Side-chain swaps in a minibinder against an HPr family phosphocarrier protein

The target is an HPr family phosphocarrier protein from Haloferacales.

Target sequence: MERVVTVVPEDGLHARPAAKFVETAGEYEARVTVEPVDESRPAVAADSMLAVTGLGIKGGNSVKLVADGDDAEAVLDALEAVLTETVDESQ

Starting binder sequence: SKFTAAQRAALPKLYDAAVKAREKGELKPDPNVKTLKDYEKQLKDFMKTHVGIGDKEAAALGFLKDKKFTDALLNILLDILNGQPKPYSFYINQ

Co-folded model of the target and the binder:
Amino acid sequence: MERVVTVVPEDGLHARPAAKFVETAGEYEARVTVEPVDESRPAVAADSMLAVTGLGIKGGNSVKLVADGDDAEAVLDALEAVLTETVDESQ
Amino acid sequence: SKFTAAQRAALPKLYDAAVKAREKGELKPDPNVKTLKDYEKQLKDFMKTHVGIGDKEAAALGFLKDKKFTDALLNILLDILNGQPKPYSFYINQ
Repeated sequence: MERVVTVVPEDGLHARPAAKFVETAGEYEARVTVEPVDESRPAVAADSMLAVTGLGIKGGNSVKLVADGDDAEAVLDALEAVLTETVDESQ
Repeated sequence: SKFTAAQRAALPKLYDAAVKAREKGELKPDPNVKTLKDYEKQLKDFMKTHVGIGDKEAAALGFLKDKKFTDALLNILLDILNGQPKPYSFYINQ
């Protein structure tokens, strides 16, 4: 199951946003990969901060998420929410 | 500036130590180190072994308590491990 998401946080997938993305991916059973839409880098495992931060994704870039498993739709929904809106927007 | 005087003194030491350790092959990607908690542990151990910053000094600097300082350390480590280090000034001006 695939989904294309445009990343909203300006820092993209660096330290803190990447940590939330990786933690969220790890809460599900499906295997998830992430890659830039422009294919400038190969797809990487979504459960590794080193791999995810190594993509160099910034805000406004688009990524392709691929999930394989029974909860694939659920994990893609959760990861899209992380990439486009933070649940913790409160102060 | 975003950092305390002590933090500003510690950041270049960690940066220089990480660059040197990477060049020597003493710091390299580990497929078993994946999550935030894994990297926080790696930072803690690295500060002790390569920078001479033990657990008490790290805590006094705000490691794990001060998010801006901790995130700067994480970004330095992750970028160097990915072979994509930025100039030191990038990290201190965040």

Every structure and binding outcome here comes from prediction, and none has been measured.

1. Judged against the template (the best design so far, at this point the starting binder), the D79N variant's predicted hold on the target is far looser. Neither aspartate nor its neutral counterpart asparagine makes steady contact with the target from this site in helix 4. Elsewhere, binder K34 loses its salt bridge to target D47 and its packing against D47 and S48, while binder L74 gains contact with target A15. The charge may matter indirectly, but the contacts do not show how. D79 stays.

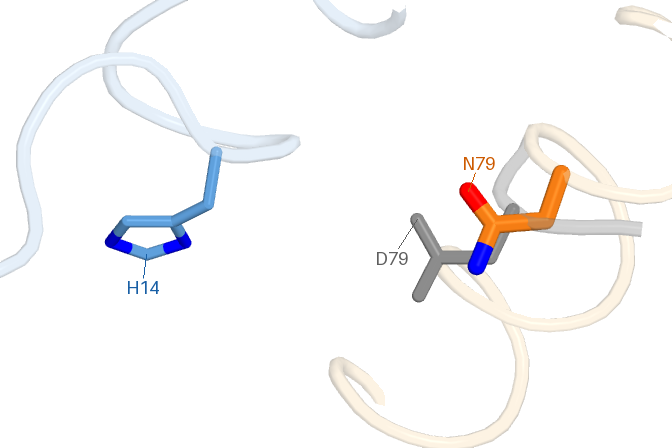
The D79N swap near target H14, with the old side chain in gray, the new one in orange and the target in blue. Dashes in these pictures mark polar contacts in a single prediction; the text counts only contacts that most of the models share.

2. Bearing the N82Q swap, the binder is predicted to bind less strongly. N82, in helix 4, hydrogen-bonds to target T53 and the backbone of target L50, and rests against L50 and G54. Glutamine preserves the hydrogen bonds but loses the G54 contact. Binder N75 also gives up its bond to the backbone of target A15, and binder L78 leaves target M49. The extra methylene probably makes the amide reach too far for the helix to sit as before. The template keeps N82.

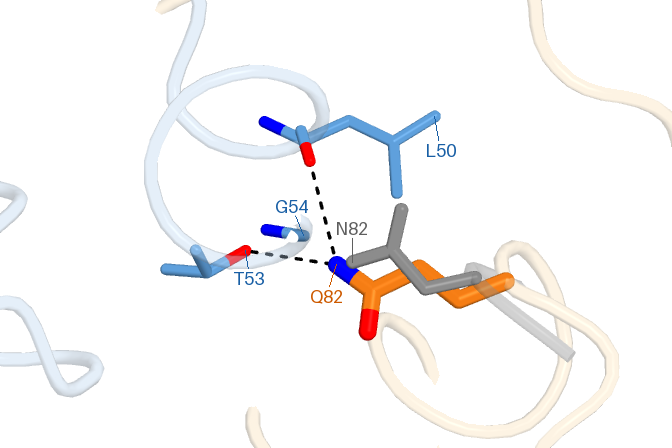
The N82Q swap beside target L50, T53 and G54.

3. Within the binder, the Y39A swap decreases computed affinity for the target. The tyrosine extends from helix 2 to lie against target M49, whereas alanine makes no lasting contact, and binder L78 loses touch with M49 too. Aromatic rings are good partners for methionine, and this one may help hold the flexible side chain where L78 can reach it. Y39 is retained.

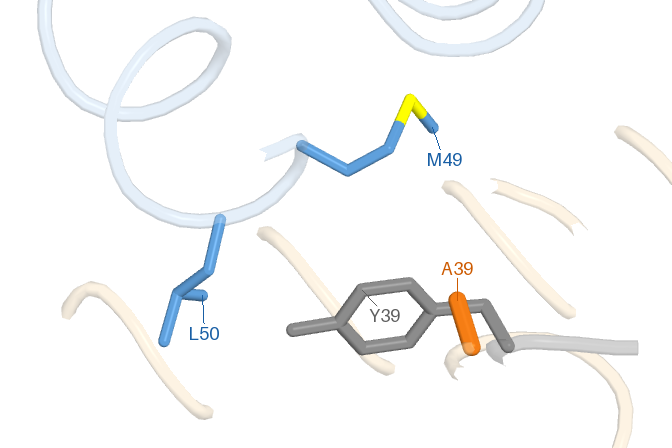
The Y39A swap with target M49 and L50.

4. Compared with the template, the L81S variant has a much looser modelled hold. L81, in helix 4, lies against target L50; with serine there, the binder cannot be placed on the target with confidence, so no new contacts can be described. A small polar side chain is presumably a poor replacement in a nonpolar pairing of leucines. The swap is discarded.

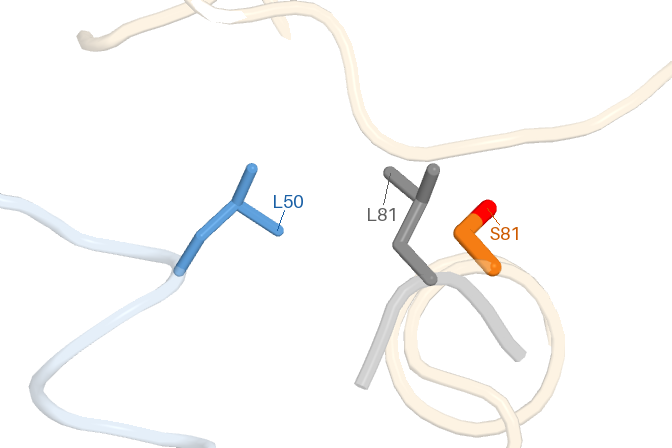
The L81S swap next to target L50.

5. With the N75L swap, the binder is expected to bind less strongly. The helix 4 asparagine hydrogen-bonds to the backbone of target A15. Leucine is similar in size, but its side chain cannot form hydrogen bonds and only grazes A15. Binder L78 also loses contact with target M49. This exposed piece of target backbone appears to need a polar partner, and the template is unchanged.

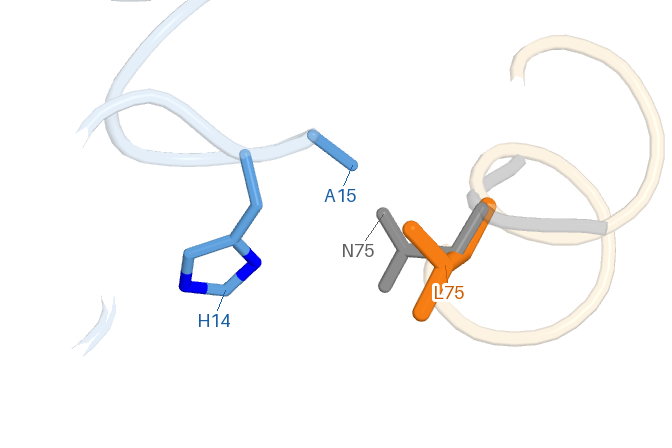
The N75L swap alongside target H14 and A15.

6. The L81Q swap sharply decreases the binder's predicted affinity. Leucine's contact with target L50 again gives way to a complex with no reliable arrangement. Glutamine is much closer to leucine in bulk than serine is, so the two variants together suggest that size alone is insufficient and that the site needs a nonpolar surface. L81 stays.

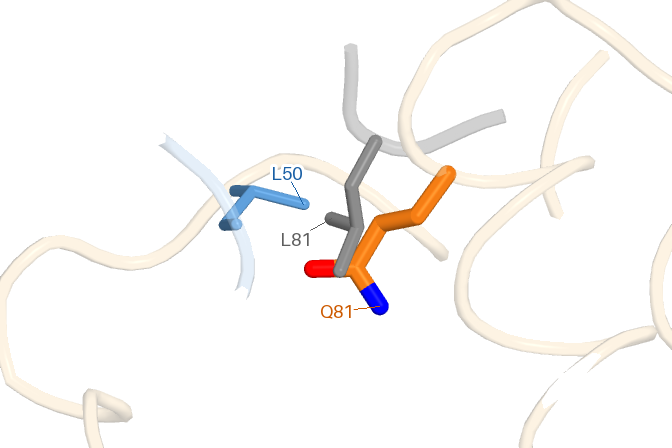
The L81Q swap with target L50.

7. Judged against the template, the K28R variant's computed hold is neither noticeably firmer nor looser. This binder loop position makes no steady contact with the target as either lysine or arginine. Exchanging one positive side chain for another away from the contact surface plausibly leaves little for the target to sense. The template keeps K28.

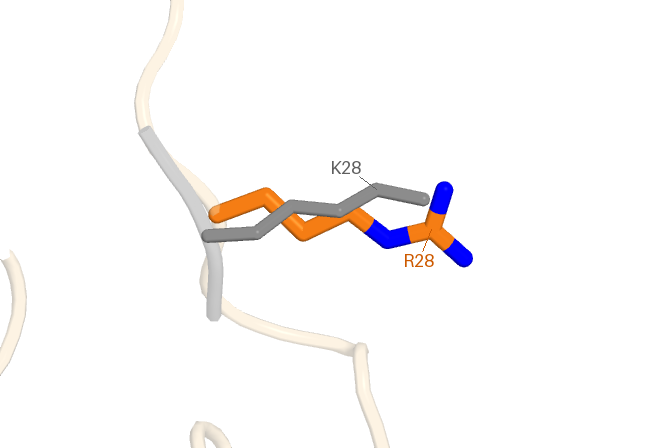
The K28R swap, with no target residue near enough to be drawn.

8. Bearing the K34R swap, the binder is predicted to bind with about the same strength. From its loop, K34 forms a salt bridge with target D47, lies against D47 and S48, and makes a backbone-to-backbone hydrogen bond with target M49. Arginine loses the packing but preserves the salt bridge and the backbone bond, which suggests that these polar links matter more than the exact side-chain shape. With no clear gain, K34 remains.

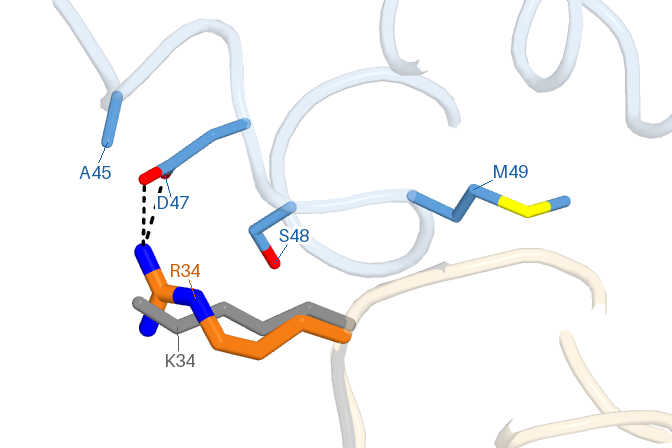
The K34R swap among target A45, D47, S48 and M49.

9. Within the binder, the N75D swap increases predicted affinity. Aspartate keeps asparagine's hydrogen bond to the backbone of target A15 and adds one to target H14, in the adjoining loop. The two side chains have nearly the same shape, but both oxygens of a carboxylate accept hydrogen bonds, which likely suits a site offering a backbone NH beside a histidine. The N75D variant becomes the template.

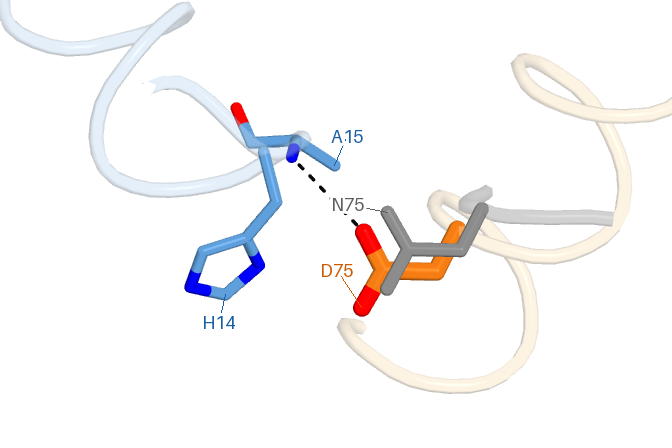
The N75D swap beside target H14 and A15.

10. Against this new template, the L74I variant's modelled hold is looser. L74, in helix 4, only brushes target A15 and R16. Isoleucine settles against A15, and binder L36 gains contact with target M49, but binder D71 stops packing against target R16 and binder L78 parts from A15. Isoleucine branches closer to the backbone than leucine does and may disturb the seating of its neighbors. A closer local contact need not improve the whole interface, and L74 is kept.

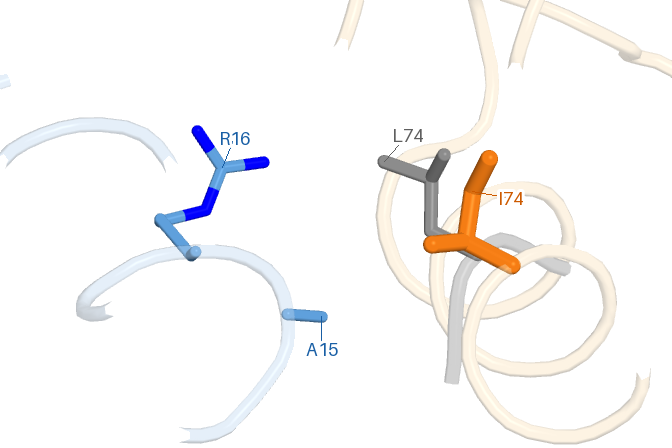
The L74I swap near target A15 and R16.

11. Carrying the L36H swap, the binder is computed to bind less strongly. In the current template, this helix 2 leucine lies against target R16 and A19. Histidine reaches only A19, and binder L78 loses its contact with target A15. A flat, polar ring is probably a poorer match than leucine for an alanine methyl group and the hydrocarbon stem of an arginine. L36 stays.

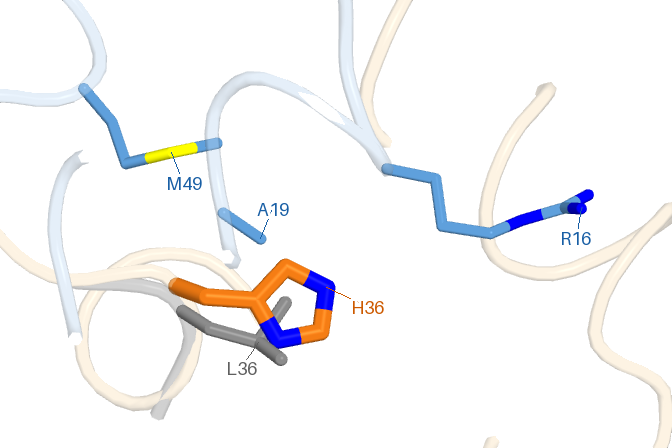
The L36H swap with target R16, A19 and M49.

12. The L78F swap greatly decreases the binder's expected affinity. L78, in helix 4, nestles among target A15, M49 and L50. Phenylalanine keeps these partners and reaches target T53 as well, while binder Y39 gains contact with L50. However, binder K34 loses its salt bridge to target D47 and its packing against D47 and S48. The larger ring may wedge the surfaces into a fit that costs the loop its grip. The template retains L78.

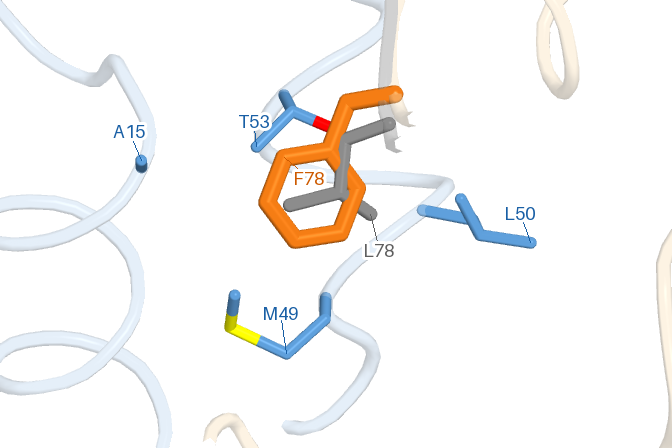
The L78F swap among target A15, M49, L50 and T53.

13. Judged against the template, the D75V variant's predicted hold is far looser. Valine forfeits the hydrogen bonds to target H14 and the A15 backbone, leaving only a glancing touch on A15. Binder K34 also loses contact with target S48, and binder L78 with A15. As with leucine here, a nonpolar side chain seems to leave the target's polar groups without a partner, and valine's modest helix-forming tendency may add to the cost. D75 remains.

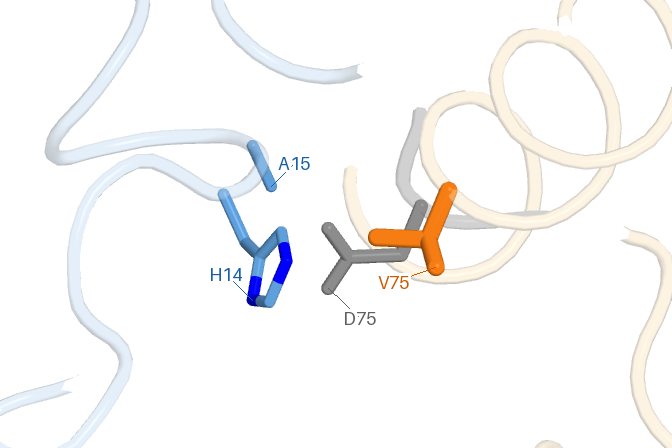
The D75V swap next to target H14 and A15.

14. Bearing the T70E swap, the binder is predicted to bind more strongly. Threonine at this helix 4 site scarcely reaches target R16, whereas the longer, negatively charged glutamate forms a salt bridge with it. Binder D71 already pairs with R16, but arginine's broad guanidinium group can engage more than one carboxylate, which probably accounts for the gain. T70E joins N75D in the template.

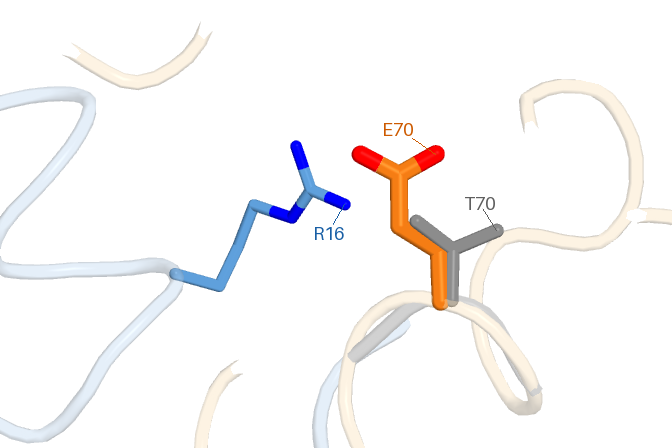
The T70E swap beside target R16.

15. Within the binder, the N82Y swap steeply decreases computed affinity. Tyrosine lies against target M49, L50 and T53, but loses asparagine's hydrogen bonds to T53 and the L50 backbone, along with the G54 contact. The whole binder shifts: its T35 and the backbone of its L36 meet target E23, its Y39 meets target A19, and its K34 leaves target D47 and S48, breaking the salt bridge. Together with glutamine, this points to a site suited to a short polar side chain. N82 is kept.

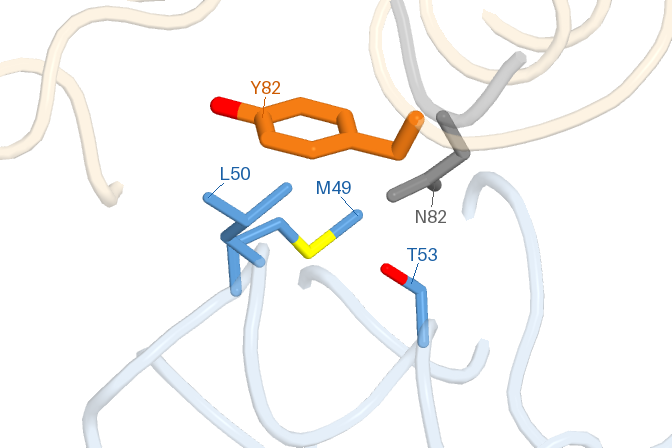
The N82Y swap with target M49, L50 and T53, the old binder overlaid on the new pose.

16. Relative to the template, the D71L variant has a looser predicted hold. D71, in helix 4, both rests against target R16 and forms a salt bridge with it. Leucine touches R16 and target A15 but cannot pair with the charge, and the salt bridge from binder E70 to R16 disappears as well. The added nonpolar contact apparently cannot repay the loss of the arginine's acidic partners. D71 stays.

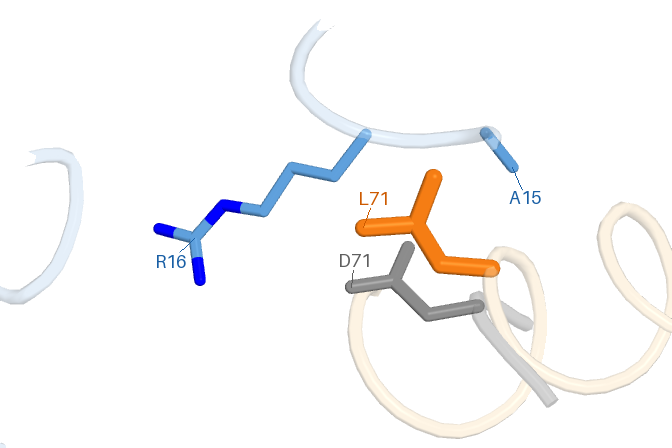
The D71L swap alongside target A15 and R16.

17. With the D75S swap, the binder is expected to bind less strongly. Serine only skims target H14 and A15, where aspartate forms hydrogen bonds. Binder N82 also loses contact with target G54. Binder K86 no longer sits close to the like-charged target K58, but any relief this brings is insufficient. Polarity alone seems not to satisfy position 75, which probably benefits from aspartate's reach and charge. The template is unchanged.

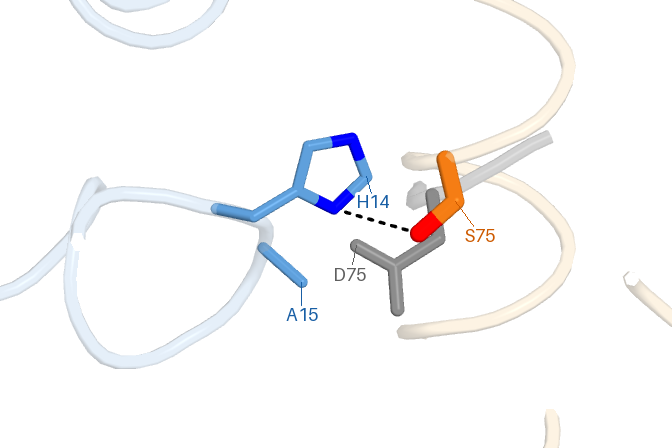
The D75S swap near target H14 and A15.

18. The L74W swap greatly decreases the binder's predicted affinity. In the current template L74 rests against target A15, and tryptophan does the same, so the contacts do not explain the drop. The bulky ring may be hard to accommodate, which would agree with the isoleucine variant in suggesting a preference for leucine's shape. L74 is retained.

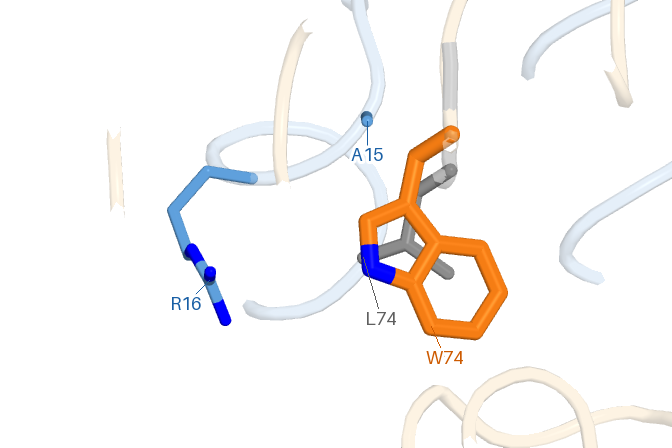
The L74W swap with target A15 and R16.

The best design overall is variant 14, which carries N75D and T70E. It is predicted to bind more strongly than the starting binder, and its interface is modelled with confidence.

Final binder sequence: SKFTAAQRAALPKLYDAAVKAREKGELKPDPNVKTLKDYEKQLKDFMKTHVGIGDKEAAALGFLKDKKFEDALLDILLDILNGQPKPYSFYINQ

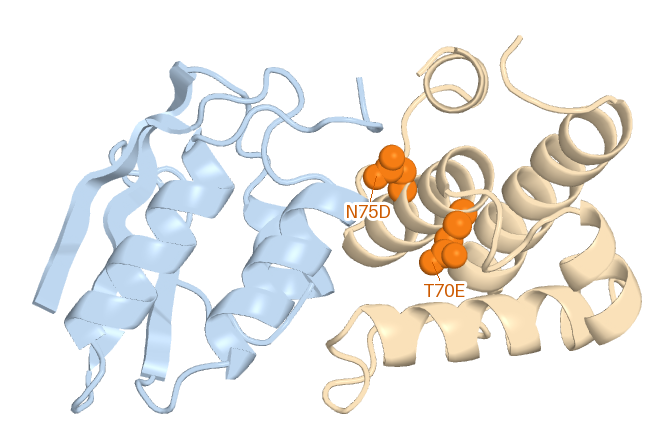
The whole final complex, with the target in pale blue, the binder in pale orange and the changed side chains, E70 and D75, as orange spheres.

The predictions favor a binder that meets target H14, A15 and R16 with acidic side chains from helix 4. Binder E70 and D71 pair with R16, while D75 hydrogen-bonds to H14 and the A15 backbone. At position 75, aspartate is preferred to asparagine, and serine and the nonpolar residues tried are disfavored.

Around target M49 and L50, the predictions favor nonpolar packing from binder P29, Y39, L78 and L81, with binder L36 and L74 covering target A19 and A15 nearby. Polar links flank this patch. The short amide of binder N82 bonds to target T53 and the L50 backbone, while binder position 34, as lysine or arginine, pairs with target D47 and bonds through its backbone to target M49.

The swaps to avoid, by these predictions, are aromatic rings at binder positions 74, 78 and 82, polar replacements for L36 or L81, loss of the Y39 ring, and a nonpolar residue in place of D71. Even conservative swaps such as L74I, N82Q and D79N carry a predicted cost, the last without any steady target contact of its own. Both modelled gains come from giving a polar target group an acidic partner while leaving the existing fit intact.